Editing a minibinder against a bacterial GIY-YIG protein

The target was a bacterial GIY-YIG domain-containing protein, possibly a single domain of a longer chain. Its site spanned helix and strand surfaces, where valines and phenylalanines lay among acidic side chains.

Target sequence: MSEWFVYLIRATDQSIYTGITTDVERRFNEHLNGRAGAKYFRGRRPEDVVFVEGGHDRSSASIREAQIKKLSRKHKLDLINA

Starting minibinder, 77 residues: MLTLESAARAAERIAALPGRARFRVFEAFSRENFTPEERRAQWRWIARHGRVTGRVMARAIRRQARVVLGEEPEDEE

Backbone model:
Amino acid sequence: MSEWFVYLIRATDQSIYTGITTDVERRFNEHLNGRAGAKYFRGRRPEDVVFVEGGHDRSSASIREAQIKKLSRKHKLDLINA
Amino acid sequence: MLTLESAARAAERIAALPGRARFRVFEAFSRENFTPEERRAQWRWIARHGRVTGRVMARAIRRQARVVLGEEPEDEE
Repeated sequence: MSEWFVYLIRATDQSIYTGITTDVERRFNEHLNGRAGAKYFRGRRPEDVVFVEGGHDRSSASIREAQIKKLSRKHKLDLINA
Repeated sequence: MLTLESAARAAERIAALPGRARFRVFEAFSRENFTPEERRAQWRWIARHGRVTGRVMARAIRRQARVVLGEEPEDEE
């Protein structure tokens, strides 16, 4: 099975970005340098990865990503702090 | 220089940090001490876990250091 992660990044404006990837370190650095990163980071910078969840394939990571994206900021913070 | 002692110190620091801060410490140590191929192997091991806690990241540092230095992994021989 492919090795997929769900991850959350806190940005400079304190917002929480949700994504999936096969390589958390590569993806964080892509977001940081701006060229290959998500458009979300064009007006804000990633500060840190604050949540990582393994044990996924692409399909299950996508489902989990969608679930997390629907959470309020408070519930995302609850997930990060659990 | 990578040693079991430096890896143990990094692992202890990572385990003590809140989730919002430990990833950068983990990444910095791994980039300094492991090749890209070794980091991929490290993350393959991490991928077996659900929530990637500080304990998981700390164990990943210690485990990969033992592999790189030719020591037996903690979990198996």

All structures and binding effects described here were computed, not measured.

At the start, the binder's helix 2 lay against the target around F28 and D48, and helix 3 covered target F5, V24 and E25. The loop after helix 3 made backbone hydrogen bonds along the target's strand edge. Each trial was made on the best design so far, called the template, and compared with it.

The first trial, V52K in the loop after helix 3, was predicted to be damaging. Binder V52 had paired its backbone with the target's own V52 and packed against that residue. With lysine, no reliable bound arrangement emerged. Valine's compact, branched side chain favors an extended backbone, and a long charged one probably suited this nonpolar spot less well. Valine stayed.

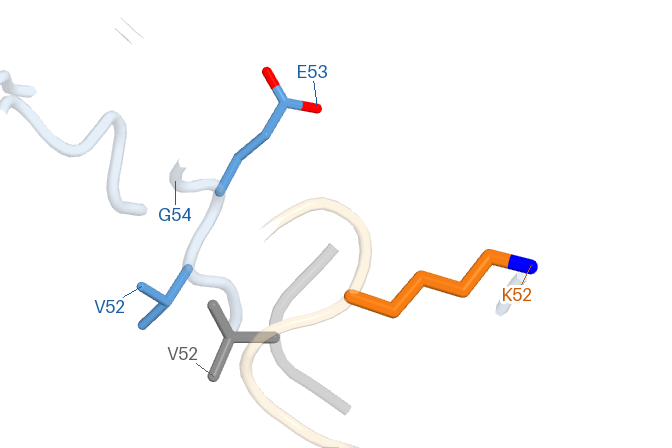
V52K laid onto the earlier pose, with the old side chain in gray, the new one in orange and target V52, E53 and G54 in blue. Only one of the repeated predictions is pictured each time, with dashes for its possible hydrogen bonds; the description keeps to bonds found in a majority of the models.

R39K, in helix 3, was predicted to be helpful. Arginine had formed a salt bridge with target E25, and lysine kept it, while binder R44 lost its packing against target E3. These contacts did not explain the gain. K39 entered the template.

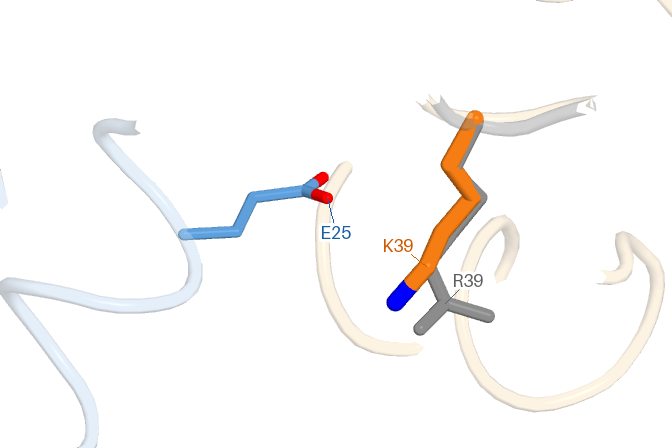
R39K beside target E25.

W43F and A47S, made together in helix 3, gave a much poorer predicted binder. W43 had packed against target F5, V24 and E25 and hydrogen bonded to E25. A47 had rested on target E3 and F5, with a backbone hydrogen bond to G55. The variant could not be placed with confidence and was dropped. Phenylalanine lacks tryptophan's ring NH, and serine adds polarity beside an aromatic ring, so either edit or both could have been responsible.

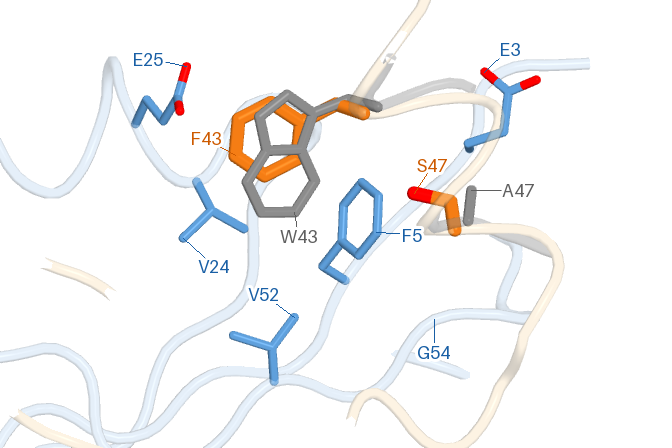
W43F and A47S laid onto the earlier pose, with target E3, F5, V24, E25, V52 and G54.

In helix 2, F23V was predicted to be highly deleterious. The ring had covered a largely hydrophobic patch formed by target V24, E25, F28 and V49, and with valine the complex became uncertain. Valine was probably too short to reach that surface, and its branching next to the backbone is also unfavorable in a helix. The template was unchanged.

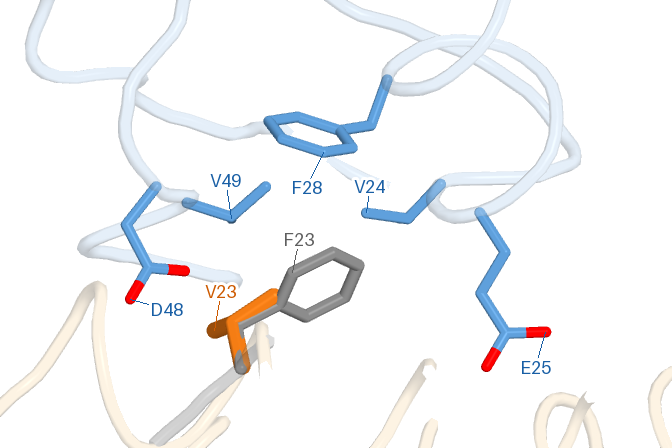
F23V laid onto the earlier pose, with target V24, E25, F28, D48 and V49.

The loop edit V52F was predicted to be very harmful. The backbone pairing and packing with target V52 gave way to a model with no dependable binding mode. Since both lysine and phenylalanine fared badly, hydrophobicity alone seemed insufficient, and valine's size and shape probably mattered. The edit was discarded.

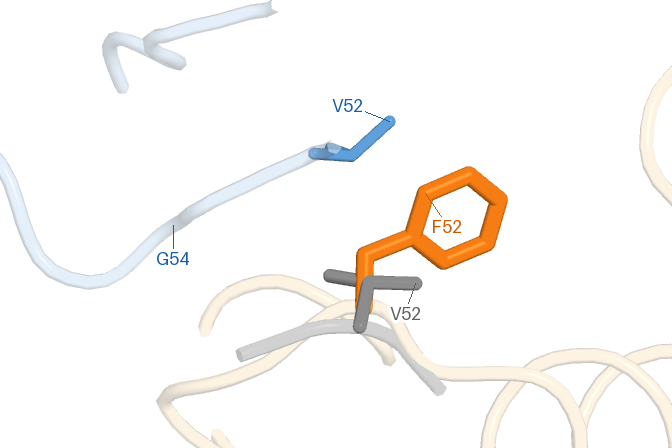
V52F laid onto the earlier pose, near target V52 and G54.

A47M, in helix 3, produced a far poorer predicted binder. Alanine had sat against target E3 and F5, close enough for its backbone to bond with G55, whereas the methionine variant found no convincing placement. A helix approaching this closely may have left no room for a longer side chain. Alanine was retained.

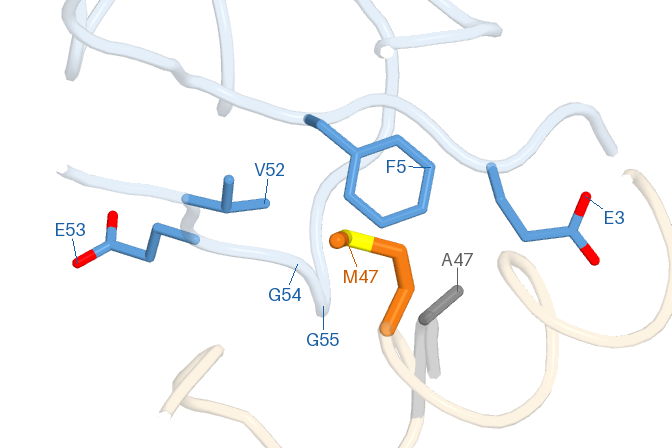
A47M laid onto the earlier pose, among target E3, F5, V52, E53, G54 and G55.

G50K, in the loop after helix 3, was predicted to be neutral. Lysine made the same backbone hydrogen bond with target G54 that glycine had. An interaction through the main chain can survive a new side chain if there is room for it, which probably explained the tolerance. With nothing gained, the template kept glycine.

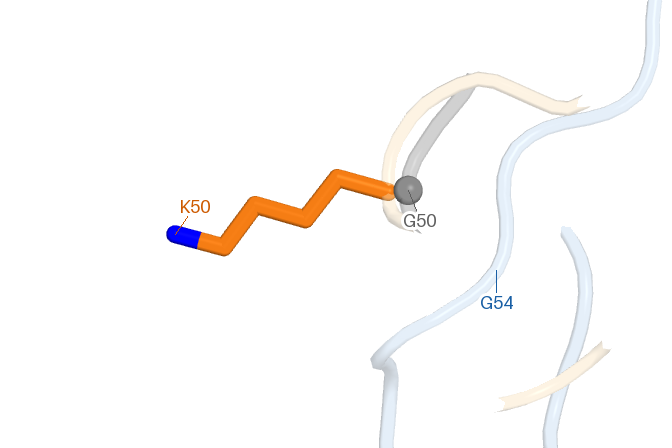
G50K beside target G54.

The next trial, A47N, was predicted to be severely damaging. Alanine's close fit against target E3 and F5 was replaced by an unreliable model of the complex, and the edit was not kept. Polar asparagine and nonpolar methionine had now behaved alike, which pointed to size as the shared problem.

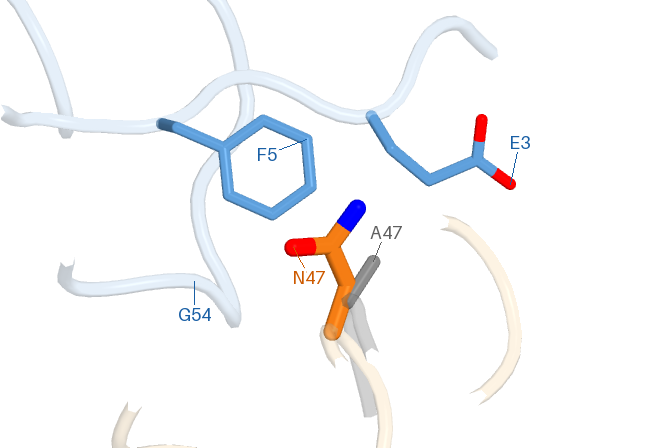
A47N laid onto the earlier pose, with target E3, F5 and G54.

R20N, in the loop before helix 2, was combined with F23L, and the pair was predicted to be advantageous. R20 had packed against target V50 and made a backbone hydrogen bond to R10. N20 instead lay against target F28 and E47 and paired its backbone with that of E47. L23 kept the contacts with target F28 and V49, gave up V24 and E25, and added D48.

The binder also shifted on the target. Its R22 gained a salt bridge with target D48, its F26 met target E25, and its E27 came close to that same acidic residue. Binder R24 stopped packing against target D48, K39 lost its bridge to target E25, and A47 left target E3. Leucine reaches farther than valine and suits a helix better, which may explain the contrast with F23V, but neither edit could be credited alone. Both were carried forward.

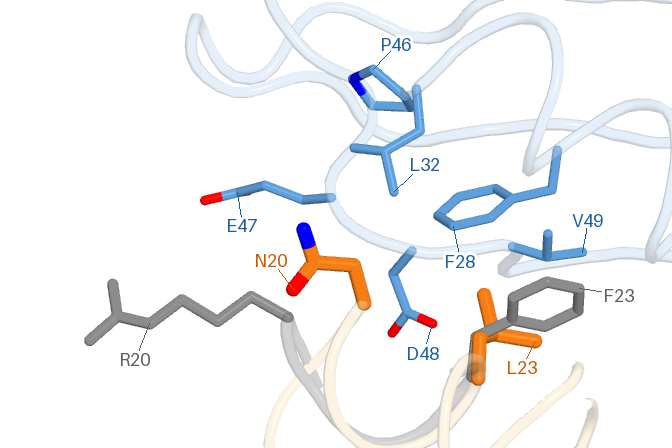
R20N and F23L, with the old binder laid onto the new pose, near target F28, L32, P46, E47, D48 and V49.

R51L, in the loop after helix 3, was predicted to be strongly deleterious. In the template, arginine packed against target I80 and hydrogen bonded to N81. Leucine only grazed target V50, F51 and I80, and the return of the salt bridge between binder K39 and target E25 did not compensate. The position appeared to need arginine's reach and polar tip, and R51 stayed.

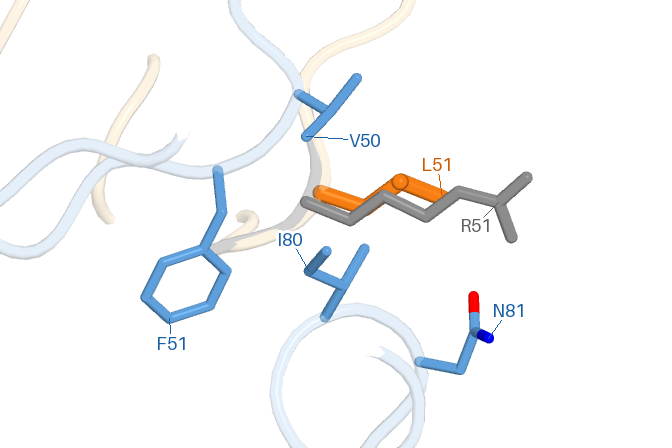
R51L with target V50, F51, I80 and N81.

Q42M, in helix 3, gave a better predicted binder. Both glutamine and methionine made only glancing contact with target E25, so the position's own contacts offered no explanation. Elsewhere, binder R24 gained packing against target L32, S30 a hydrogen bond to target E25, and K39 a salt bridge with target D23. The benefit may have been indirect, through a small adjustment of the helices. M42 joined the template.

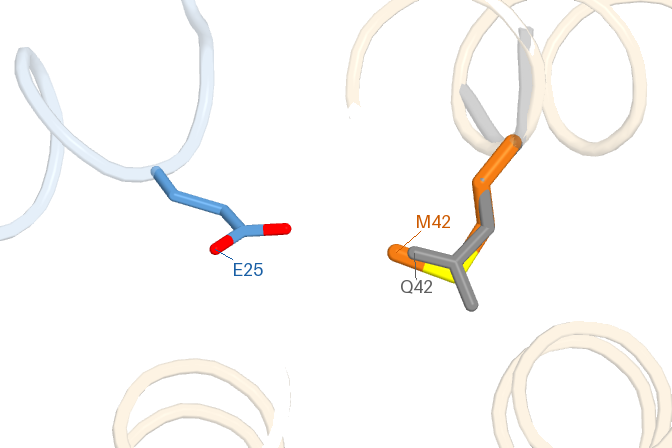
Q42M near target E25.

Two loop edits, G19R and R51W, were together predicted to be very damaging. G19 had only brushed target E47 and D48, while R51 had engaged I80 and N81. The variant had no trustworthy bound structure and was set aside. Losing R51 was a plausible cause given the R51L result, although replacing a flexible loop glycine could also have contributed.

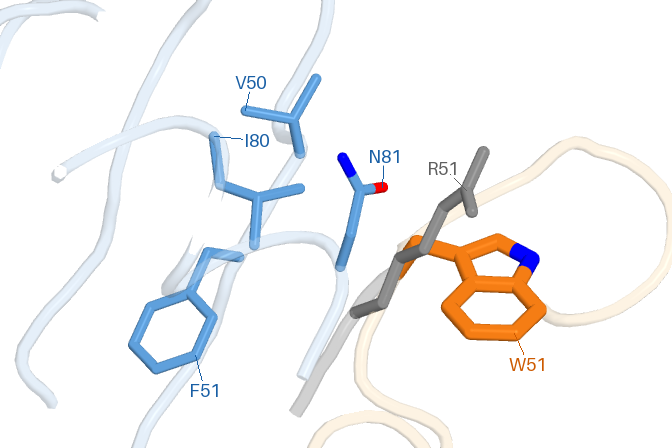
R51W with target V50, F51, I80 and N81.

With K39F in helix 3, the design became a much poorer predicted binder. Lysine had bridged to target D23 and packed against E25, and with phenylalanine the binder's position was left in doubt. This acidic patch had accommodated both arginine and lysine, so it probably preferred a flexible, positive side chain to a rigid nonpolar ring. Lysine remained.

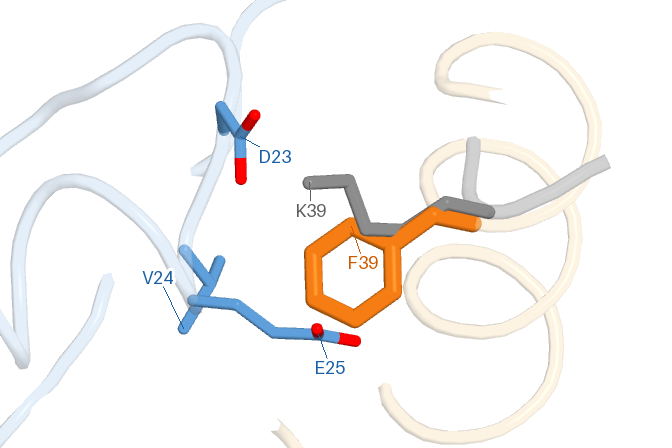
K39F laid onto the earlier pose, with target D23, V24 and E25.

R22Y, in helix 2, was predicted to be harmful. Arginine's salt bridge with target D48 was replaced by marginal tyrosine contact with D48 and V49, and binder K39 lost its packing against target E25. The missing charge pair was the likeliest cause, and the template kept R22.

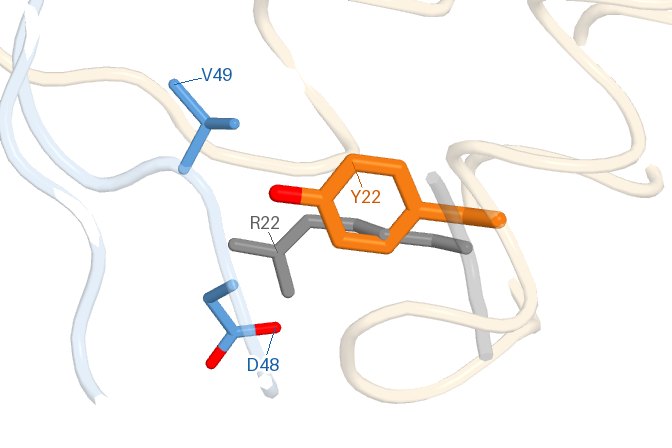
R22Y beside target D48 and V49.

S30A in helix 2 and R44Y in helix 3 were predicted to be highly deleterious as a pair. S30 had hydrogen bonded to target E25, and R44 by this stage both packed against target E3 and formed a salt bridge with it. The variant did not settle into a credible complex and was rejected. Each edit removed a partner for a target carboxylate, but their effects could not be separated.

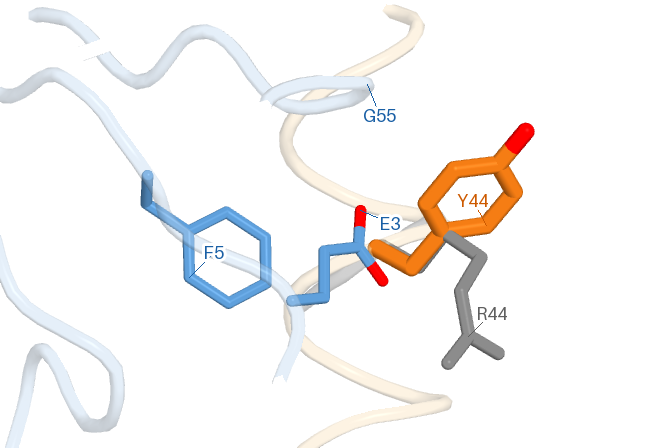
R44Y with target E3, F5 and G55.

A47L, in helix 3, was predicted to be severely harmful. In the current template alanine nestled against target F5, V52 and E53, and the leucine variant could not be positioned reliably. Leucine is both hydrophobic and well suited to helices, so crowding was again the simplest inference. Alanine stayed.

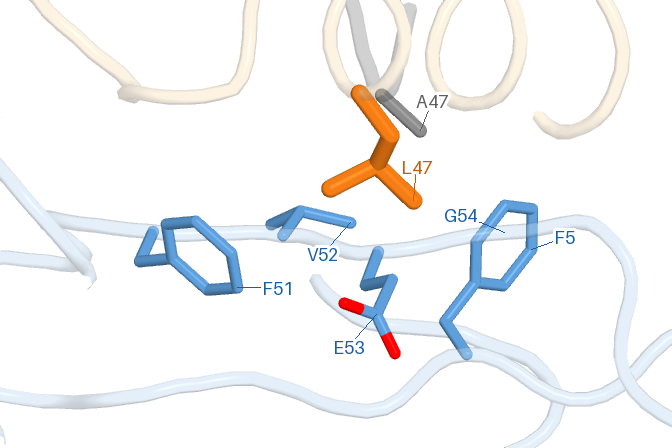
A47L laid onto the earlier pose, among target F5, F51, V52, E53 and G54.

E27L, in helix 2, was predicted to be beneficial. Glutamate had packed against target E25, putting two negative charges close together. Leucine kept that packing and also reached target F28, so the gain probably combined relief of repulsion with added nonpolar contact. Binder G19 gained a backbone hydrogen bond to target R10, and W43 exchanged its contact with target F5 for one with V49. Binder F26 left target E25, and K39 lost its bridge to target D23. The edit was kept.

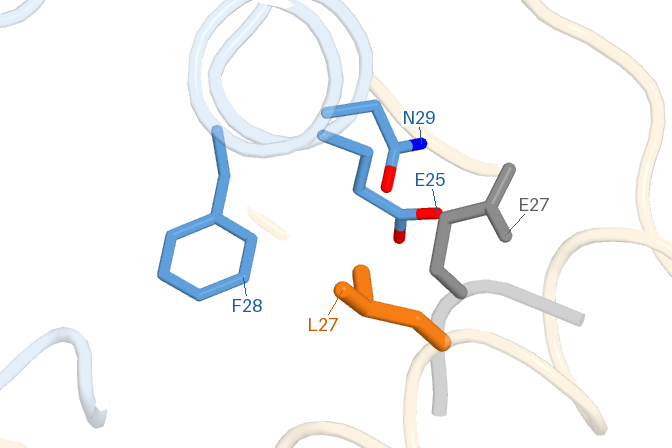
E27L with target E25, F28 and N29.

The best design overall carried R20N, F23L, E27L, R39K and Q42M. It was a far better predicted binder than the starting design, and its interface was modelled with confidence.

Final sequence: MLTLESAARAAERIAALPGNARLRVFLAFSRENFTPEEKRAMWRWIARHGRVTGRVMARAIRRQARVVLGEEPEDEE

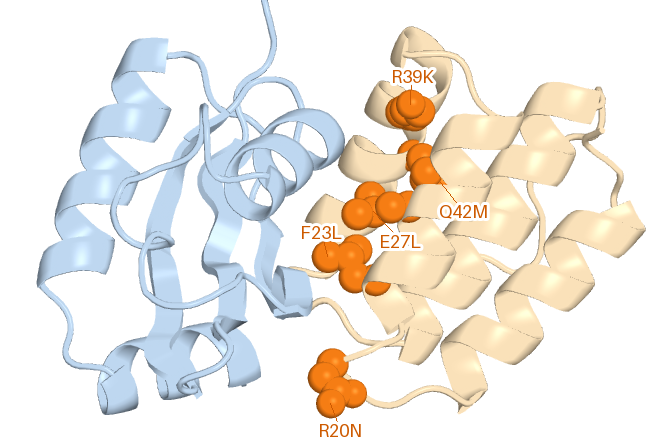
The whole final complex, with the target in pale blue, the binder in pale orange and the side chains that differ from the start as orange spheres.

For this target, the predictions favored a nonpolar center with carefully sized side chains. Binder L23 and L27 covered target F28, and W43 lay across target V24, V49 and V52 while hydrogen bonding to E25, although W43 was never edited alone. Position 47 did best as a small alanine against target F5, and position 52 as a valine pairing with the target's strand. Position 50 worked through its backbone and tolerated lysine when that was tried.

Around the center, the predictions favored polar partners: binder R22 for target D48, R51 for target I80 and N81, and lysine at 39 near the acidic D23 and E25, even without a lasting salt bridge. Binder N20, S30 and R44 met target E47, E25 and E3 respectively, but were tested only in paired edits, and M42 seemed to help indirectly. The models disfavored larger residues at 47, lysine or phenylalanine at 52, valine at 23, aromatic rings at 22 or 39, leucine at 51, and an acidic side chain at 27 facing target E25.